# Binding a helical surface of a cyanobacterial putative chloride channel protein

A surface that mixes exposed hydrocarbon with charged and hydrogen-bonding groups poses a double problem: a binder must cover the greasy side chains without leaving their polar neighbors buried and unpaired. The target here, a putative chloride channel protein from Cyanophyceae, offers such a surface to a helical minibinder of 64 residues.

Target sequence: MKLGNYKQIPTIAALMQPFPYFAEPDTPVTEILRIMNEHDIRHLPIKQSDRIIGIVSERDLHWVANSKLVSIVNHDIPVAHVMTYNPYQVDINTPLTKVIFEMTQQKIGAAIVTSSDRLAGIVTTIDIAQALGELLESQFNYY

Starting binder sequence: QRQTLEEKEKELDELEKSYKELKKKSKSGKLTQEDIDKFKDKVQGASNPILFRIFSSDFEKVIQ

Structure prediction before any mutation:
Amino acid sequence: MKLGNYKQIPTIAALMQPFPYFAEPDTPVTEILRIMNEHDIRHLPIKQSDRIIGIVSERDLHWVANSKLVSIVNHDIPVAHVMTYNPYQVDINTPLTKVIFEMTQQKIGAAIVTSSDRLAGIVTTIDIAQALGELLESQFNYY
Amino acid sequence: QRQTLEEKEKELDELEKSYKELKKKSKSGKLTQEDIDKFKDKVQGASNPILFRIFSSDFEKVIQ
């Protein structure tokens, strides 16, 4: 992610992680946590029938998995019960700064990026922070 | 709006207590419509959407 090379505001495509992992809504919370740990990710889109229906964060999953909820309901909890429905989605051609300001104003931790209404990528606040660090290094000489 | 962990656990404890009582009445065959409606109201009043969805889903299985 080399934002310092652009002459004008790039689209969200410049920052996104393309081809993100995803899961189905009936996937148990414990399996989602395993996927997140295996791939070192903290947000996972949830798709059903090629449609994005939700997003889930590691923080919400850890609370559910480590609470007494599992013993109360006496079975694996599907991620559909934990996920955020109707997640923040942006088209791949959206200006990067529009997405960043919307995420900060609405306190959104991850944006789903779509191309022709299909899942194309994901951007997290950590990705944005890393891009800022790279931009500052490109604009200022340490050496 | 985000709840603190303490708020989440307090809400969970309150729902658990009511739900255990509901399940006990269901198993003994003494579950009334009034008991069902009271629990529905408690779940509908839940601030945490995860607790709402989990208890609503599991509750439907108990009353069938």
């Amino acid at each position: 992610m080399k934002l310092g090379n652009y002459k004008q505001i790039p689209t969200i495509a410049a920052l996104m992680q393309p081809f993100p992992y995803f899961a189905e809504p009936d996937t148990p919370v414990t399996e989602i946590l395993r996927i997140m740990n295996e791939h070192d990710i903290r947000h996972l889109p949830i798709k059903q029938s090629d449609r994005i229906i939700g997003i889930v964060s590691e923080r919400d999953l850890h609370w559910v998995a480590n609470s007494k909820l599992v013993s109360i309901v006496n079975h694996d909890i599907p991620v559909a019960h934990v996920m955020t429905y109707n997640p923040y989605q942006v088209d791949i051609n959206t200006p990067l700064t529009k997405v960043i300001f919307e995420m900060t104003q609405q306190k959104i931790g991850a944006a789903i990026v779509t191309s022709s209404d299909r899942l194309a990528g994901i951007v997290t606040t950590i990705d944005i922070a890393q891009a800022l660090g790279e931009l500052l290094e490109s604009q200022f000489n340490y050496y | 709006q985000r709840q603190t962990l303490e708020e989440k656990e307090k809400e969970l404890d309150e729902l658990e207590k009511s739900y255990k009582e509901l399940k006990k009445k269901s198993k003994s065959g003494k579950l009334t419509q009034e008991d069902i409606d009271k629990f529905k109201d408690k779940v509908q009043g839940a601030s945490n959407p995860i607790l709402f969805r989990i208890f609503s889903s599991d509750f439907e299985k108990v009353i069938q």

All structures and binding outcomes here are computer predictions, not measurements.

Initially, the binder's first helix lies along target Trp63, Lys68 and Ile72, while its third helix covers target Leu69 and reaches His81. Each mutant is made from, and compared with, the best design so far, called the incumbent. Replacements are always in the binder.

## The Lys68 and Trp63 flank

The first mutant changes glutamate 16 to leucine, lysine 23 to isoleucine and arginine 53 to glycine. On the target, these residues respectively form a salt bridge with Lys68, bond to the Ile72 backbone, and bond to the His81 and Met83 backbone. The mutant is predicted to bind far worse. No reliable pose emerges; the lost charge pair and a helix-loosening glycine are plausible causes.

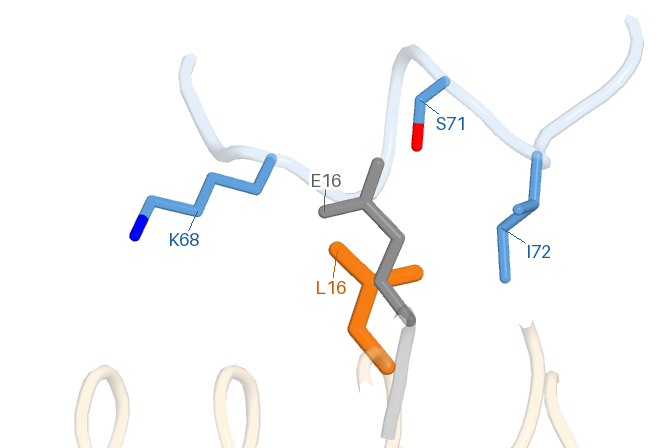
Glutamate 16 to leucine near target Lys68 and Ile72, with the old side chain gray, the new one orange and target residues blue. These views use one predicted model apiece and draw its polar contacts as dashes; the description keeps to bonds found in a majority of the models.

Binder Lys8, Glu9 and Leu51 all touch target Trp63, and the leucine also meets Leu69. Changing lysine 8 to aspartate, glutamate 9 to arginine and leucine 51 to serine is predicted to destabilize the complex severely. The binder's placement becomes uncertain, perhaps because a small, polar serine cannot cover two hydrophobic partners.

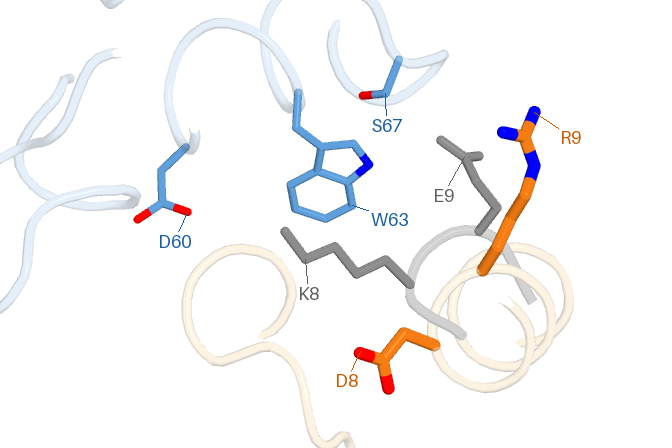
Glutamate 9 to arginine and lysine 8 to aspartate, overlaid on the earlier pose, near target Asp60, Trp63 and Ser67.

Next come glutamate 9 to isoleucine, aspartate 13 to tyrosine and glutamate 16 to leucine. The first acid hydrogen-bonds to target Trp63, and the others pair with target Lys68. This combination is expected to hurt badly, and it yields no trustworthy pose. Removing all three carboxylates probably deprives the indole NH and the lysine's charge of their partners.

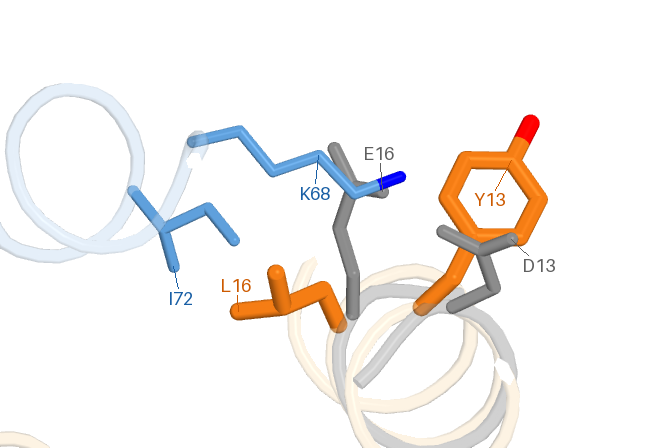
Glutamate 16 to leucine and aspartate 13 to tyrosine, overlaid on the earlier pose, beside target Lys68 and Ile72.

Another mutant converts leucine 5 to aspartate, tyrosine 19 to glycine and phenylalanine 55 to leucine. The original leucine only grazes target Trp63, whereas both rings rest on target Ile72, the phenylalanine also on Leu69. It is predicted to bind much worse, with no dependable geometry. Thinner hydrophobic cover and a more flexible first helix may both contribute.

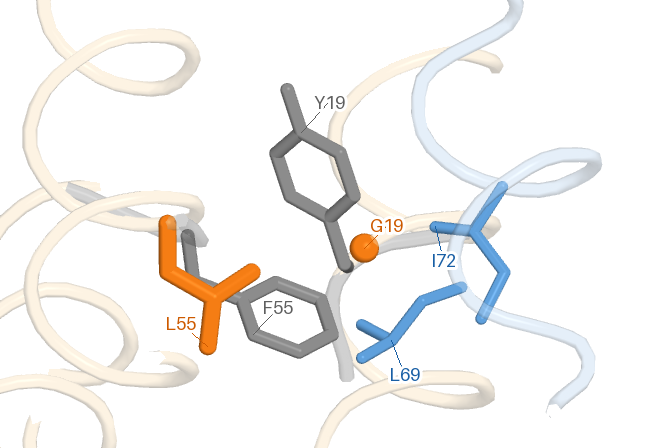
Phenylalanine 55 to leucine and tyrosine 19 to glycine, overlaid on the earlier pose, against target Leu69 and Ile72.

Changing glutamate 9 to aspartate, aspartate 13 to histidine and leucine 51 to alanine alters the partners of target Trp63, Lys68 and Leu69. The set is predicted to destabilize the complex greatly. Without a credible pose the cause is conjecture, but histidine lacks the negative charge and alanine has little of leucine's reach.

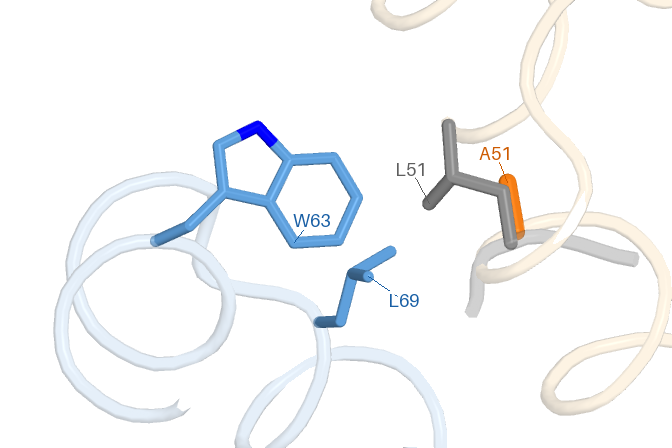
Leucine 51 to alanine beside target Trp63 and Leu69.

Binder Glu16 lies against target Lys68 and Ile72, and binder Ile50 against target Trp63 and Val82. Converting glutamate 16 to phenylalanine and isoleucine 50 to phenylalanine is expected to hurt severely. No convincing arrangement results, possibly because one ring removes a salt bridge while the other crowds its neighbors. The starting design remains the incumbent.

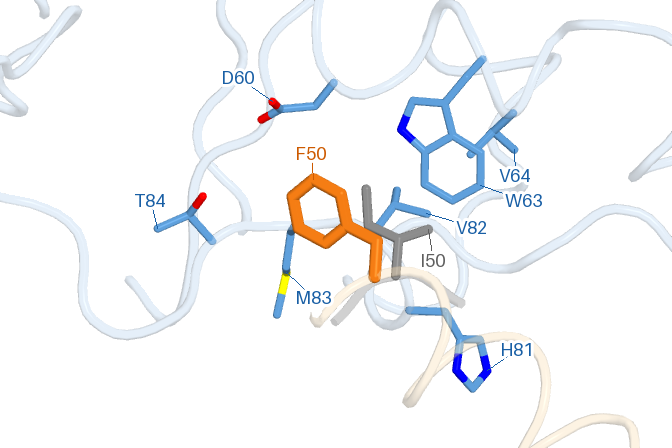
Isoleucine 50 to phenylalanine among target Trp63, Val64 and Val82.

## The His75 edge and the Leu69 center

The next mutant combines leucine 5 to aspartate, arginine 53 to serine and aspartate 58 to glutamate. On the target, the leucine brushes Trp63, the arginine bonds to the backbone and lies on His81 and Tyr85, and the aspartate touches Val73. It is predicted to bind far better, and all three replacements enter the incumbent.

Binder Glu58 now hydrogen-bonds to target His75, plausibly because its extra methylene extends the carboxylate's reach. Binder Asp5 settles against target Trp63, and binder Ser53 hydrogen-bonds to target His81. Binder Leu12 also gains target Trp63 and Ile72, while binder Lys23 loses its backbone bond. The credit cannot be assigned to any one replacement.

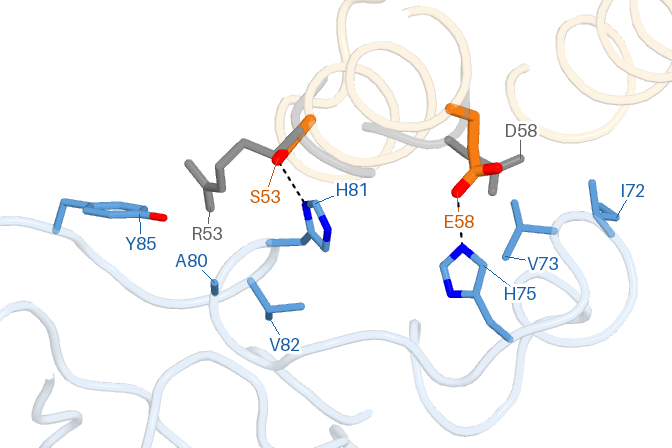
Arginine 53 to serine and aspartate 58 to glutamate near target Val73, His75, His81 and Tyr85.

Binder Leu12 now spans target Trp63, Lys68, Leu69 and Ile72, beside the salt bridge made by binder Asp13. Changing leucine 12 to phenylalanine and aspartate 13 to serine is predicted to destabilize the complex sharply. Both salt bridges to target Lys68 disappear, and binder positions 12 and 9 lose target Trp63, suggesting that the first helix sits less snugly.

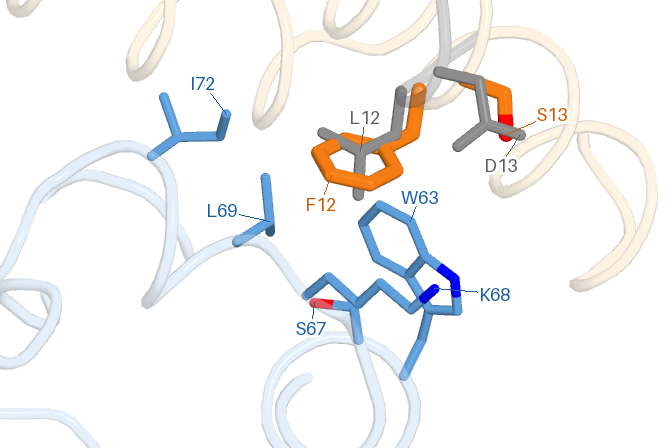
Leucine 12 to phenylalanine and aspartate 13 to serine near target Trp63, Lys68, Leu69 and Ile72.

Aspartate 13 to histidine is then paired with phenylalanine 55 to tyrosine, affecting the bridge to target Lys68 and the ring over target Leu69 and Ile72. The pair is expected to hurt greatly, and the pose is unresolved. Besides the lost charge, a hydroxyl pressed against hydrocarbon could be costly.

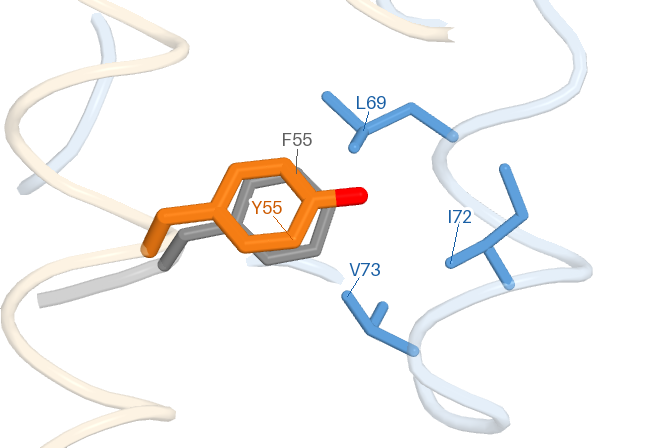
Phenylalanine 55 to tyrosine beside target Leu69, Ile72 and Val73.

Three neighbors of target Leu69 change together: leucine 12 to methionine, isoleucine 54 to phenylalanine and phenylalanine 55 to tryptophan. This mutant is predicted to bind much worse. Binder Phe54 spreads onto target Ile72, Val73 and Val82, but binder Trp55 loses Leu69, and binder Met12 and Tyr19 lose Ile72. The larger rings seem to displace existing packing.

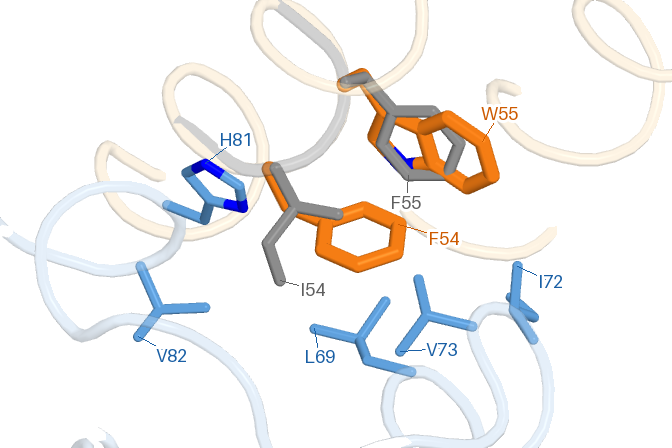
Isoleucine 54 to phenylalanine and phenylalanine 55 to tryptophan near target Leu69, Ile72 and Val82, with the old binder overlaid on the new pose.

## Between Trp63 and His81

Binder Glu9 touches and hydrogen-bonds to target Trp63, while binder Leu15 has no lasting target contact. Changing glutamate 9 to aspartate and leucine 15 to phenylalanine is predicted to stabilize the complex, so both are carried forward.

The shorter acid keeps the hydrogen bond, and the new ring stays off the target. Binder Ile50 gains target Trp63 and binder Phe55 gains target Val73, although binder Leu51 loses target Leu69. A subtle reseating of the helices may be responsible. Binder Asp9 also appeared in an earlier losing mutant, a reminder that a combination's outcome need not apply to each member.

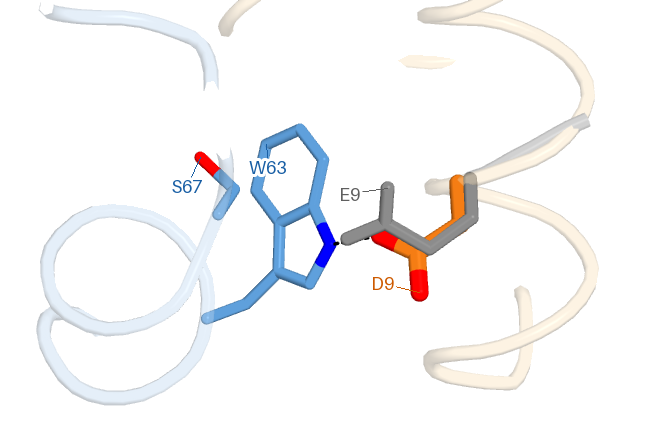
Glutamate 9 to aspartate beside target Trp63 and Ser67.

The following mutant changes leucine 12 to phenylalanine and isoleucine 54 to tryptophan. The leucine reaches from target Trp63 to Ile72; the isoleucine meets target Leu69, Ile77 and His81. These replacements are expected to hurt considerably. The tryptophan keeps those partners, but the pose shifts, binder Glu16 loses its salt bridge, and binder positions 12, 16 and 19 leave target Ile72. Excess bulk probably levers the first helix aside.

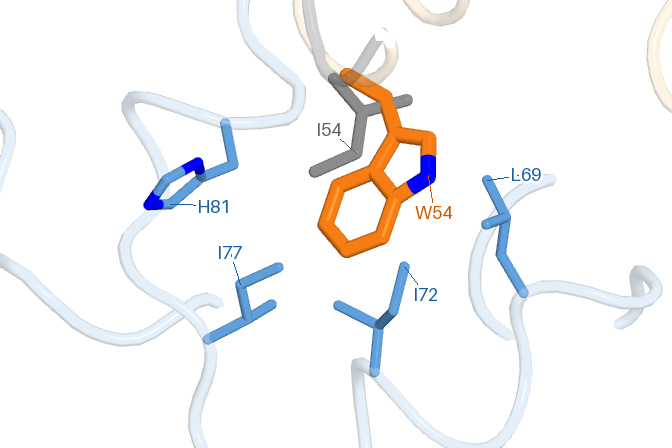
Isoleucine 54 to tryptophan near target Leu69, Ile77 and His81, with the old binder overlaid on the new pose.

Aspartate 9 to alanine, glutamate 16 to aspartate and serine 53 to aspartate alter the polar partners of target Trp63, Lys68 and His81, respectively. The mutant is predicted to bind far worse. Binder Asp53 preserves its hydrogen bond, but binder Ala9 loses contact and binder Asp16 makes no salt bridge. Position 16 apparently needs length as well as charge.

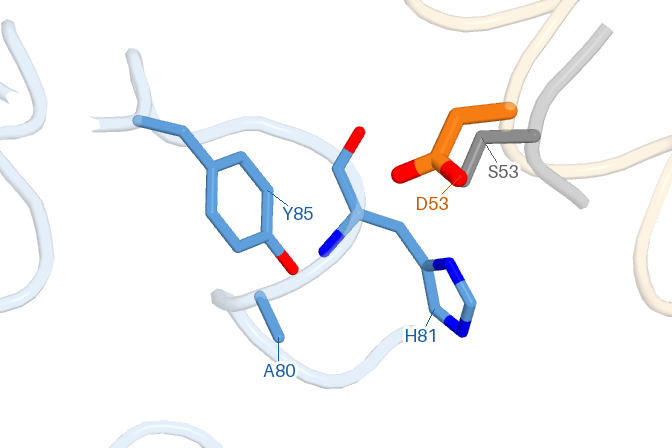
Serine 53 to aspartate near target Ala80, His81 and Tyr85.

Binder Lys8 leans on target Trp63, and binder Ile54 on target Leu69, Ile77 and His81. With lysine 8 to methionine and isoleucine 54 to threonine, the design is predicted to bind about equally well, and the incumbent stays. Methionine keeps the indole contact. Threonine retains Leu69 and hydrogen-bonds to His81 as binder Ser53 ceases to, so gains and losses may cancel.

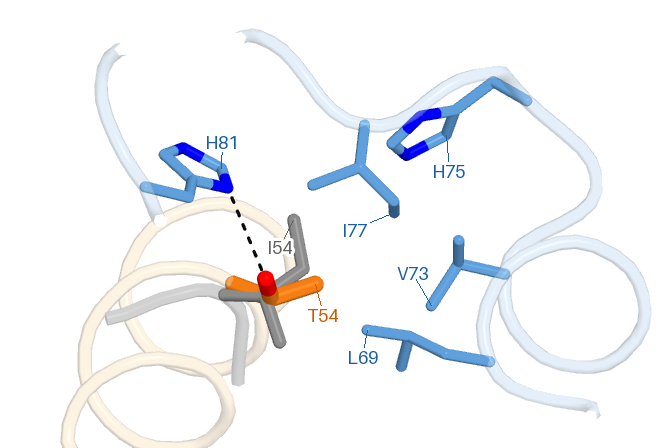
Isoleucine 54 to threonine among target Leu69, Ile77 and His81.

Next are aspartate 5 to methionine, serine 53 to leucine and lysine 61 to asparagine. The aspartate contacts target Trp63, while the serine and lysine hydrogen-bond to target His81 and His75. The trio is predicted to destabilize the complex strongly, leaving no reliable pose. Lost polar partners for the histidines are one possible explanation.

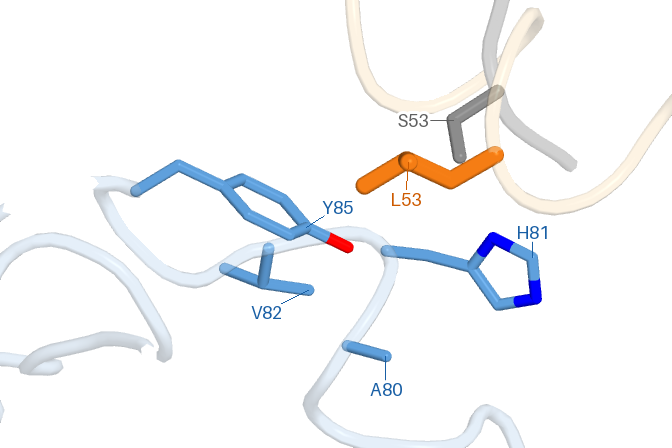
Serine 53 to leucine, overlaid on the earlier pose, near target His81, Val82 and Tyr85.

Changing lysine 8 to arginine and isoleucine 54 to serine revisits the contacts with target Trp63 and with Leu69, Ile77 and His81. This mutant is predicted to bind worse. Arginine stays on the indole, and serine makes the same contacts that threonine did. Those contacts alone do not explain the difference, though serine's missing methyl group may matter.

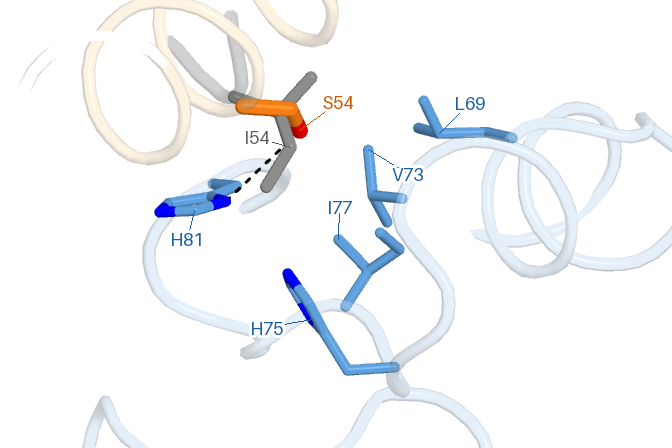
Isoleucine 54 to serine among target Leu69, Ile77 and His81.

Another mutant joins phenylalanine 52 to tyrosine, serine 53 to arginine and isoleucine 54 to threonine. The phenylalanine has no persistent target contact, and the other two both touch target His81. The combination is expected to help, and it becomes the incumbent.

Binder Arg53 again bonds to the backbone of target His81 and Met83 and lies against Tyr85. Binder Thr54 hydrogen-bonds to target His81, binder Leu51 recovers target Leu69, and binder Tyr52 stays off the target. Arginine and threonine may be complementary, since their hydrogen bonds coexist where those of serine and threonine did not.

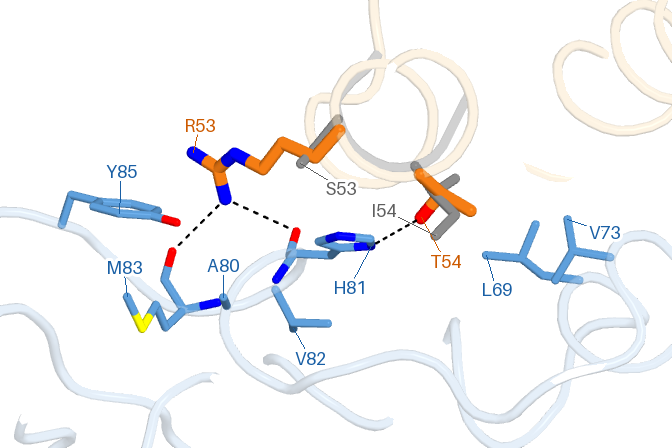
Isoleucine 54 to threonine and serine 53 to arginine near target Leu69, His81, Met83 and Tyr85.

Binder Asp9 and Thr54 hydrogen-bond to target Trp63 and His81, while binder Gly45, in the second helix, has no steady target partner. Changing aspartate 9 to glutamate, glycine 45 to serine and threonine 54 to isoleucine is predicted to destabilize the complex greatly. Glutamate keeps its bond, but isoleucine cannot, and binder Asp5 and Leu12 lose target Trp63. Both regions may loosen, although an indirect effect of the serine cannot be excluded.

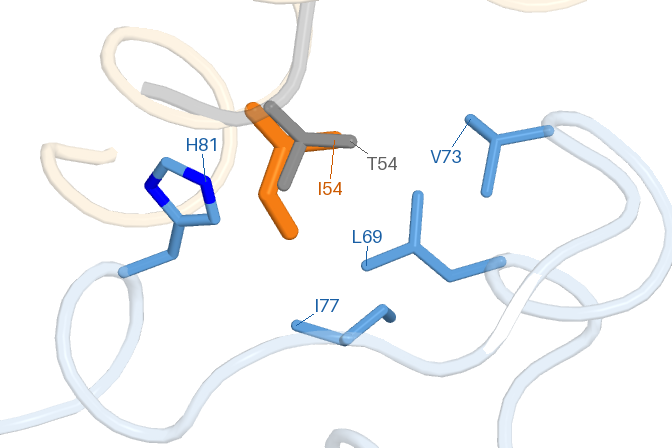
Threonine 54 to isoleucine among target Leu69, Ile77 and His81.

## The interface as a whole

The best design is the incumbent that acquired Tyr52, Arg53 and Thr54, and it is predicted to bind far better than the start. It differs from the starting binder at Asp5, Asp9, Phe15, Tyr52, Thr54 and Glu58.

Final binder sequence: QRQTDEEKDKELDEFEKSYKELKKKSKSGKLTQEDIDKFKDKVQGASNPILYRTFSSEFEKVIQ

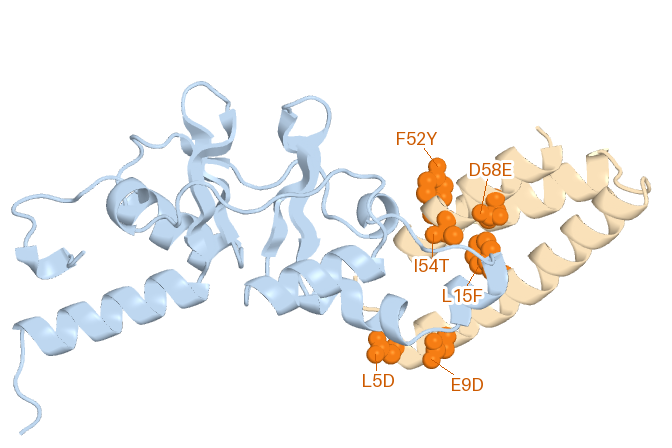
The final complex, with the target pale blue, the binder pale orange and side chains that differ from the start as orange spheres.

Because replacements always come in groups, preferences at single positions remain inferences. The predictions favor a hydrophobic center of moderate bulk: binder Leu12, Ile50 and Leu51 around target Trp63, and binder Tyr19 and Phe55 over target Ile72 and Val73, with target Leu69 covered between them.

Around that center, they favor polar side chains of matched length. Binder Asp9 supplies a short acid for target Trp63, binder Asp13 and Glu16 pair with target Lys68, and binder Glu58 reaches target His75. At target His81, the favored binder pairing is a backbone-bonding arginine at 53 with a small, hydrogen-bonding threonine at 54.

The predictions argue against removing either acid facing target Lys68, shortening binder Glu16 or Leu51, putting glycine in the contacting helices, and placing larger aromatic side chains at binder positions 12, 50, 54 or 55.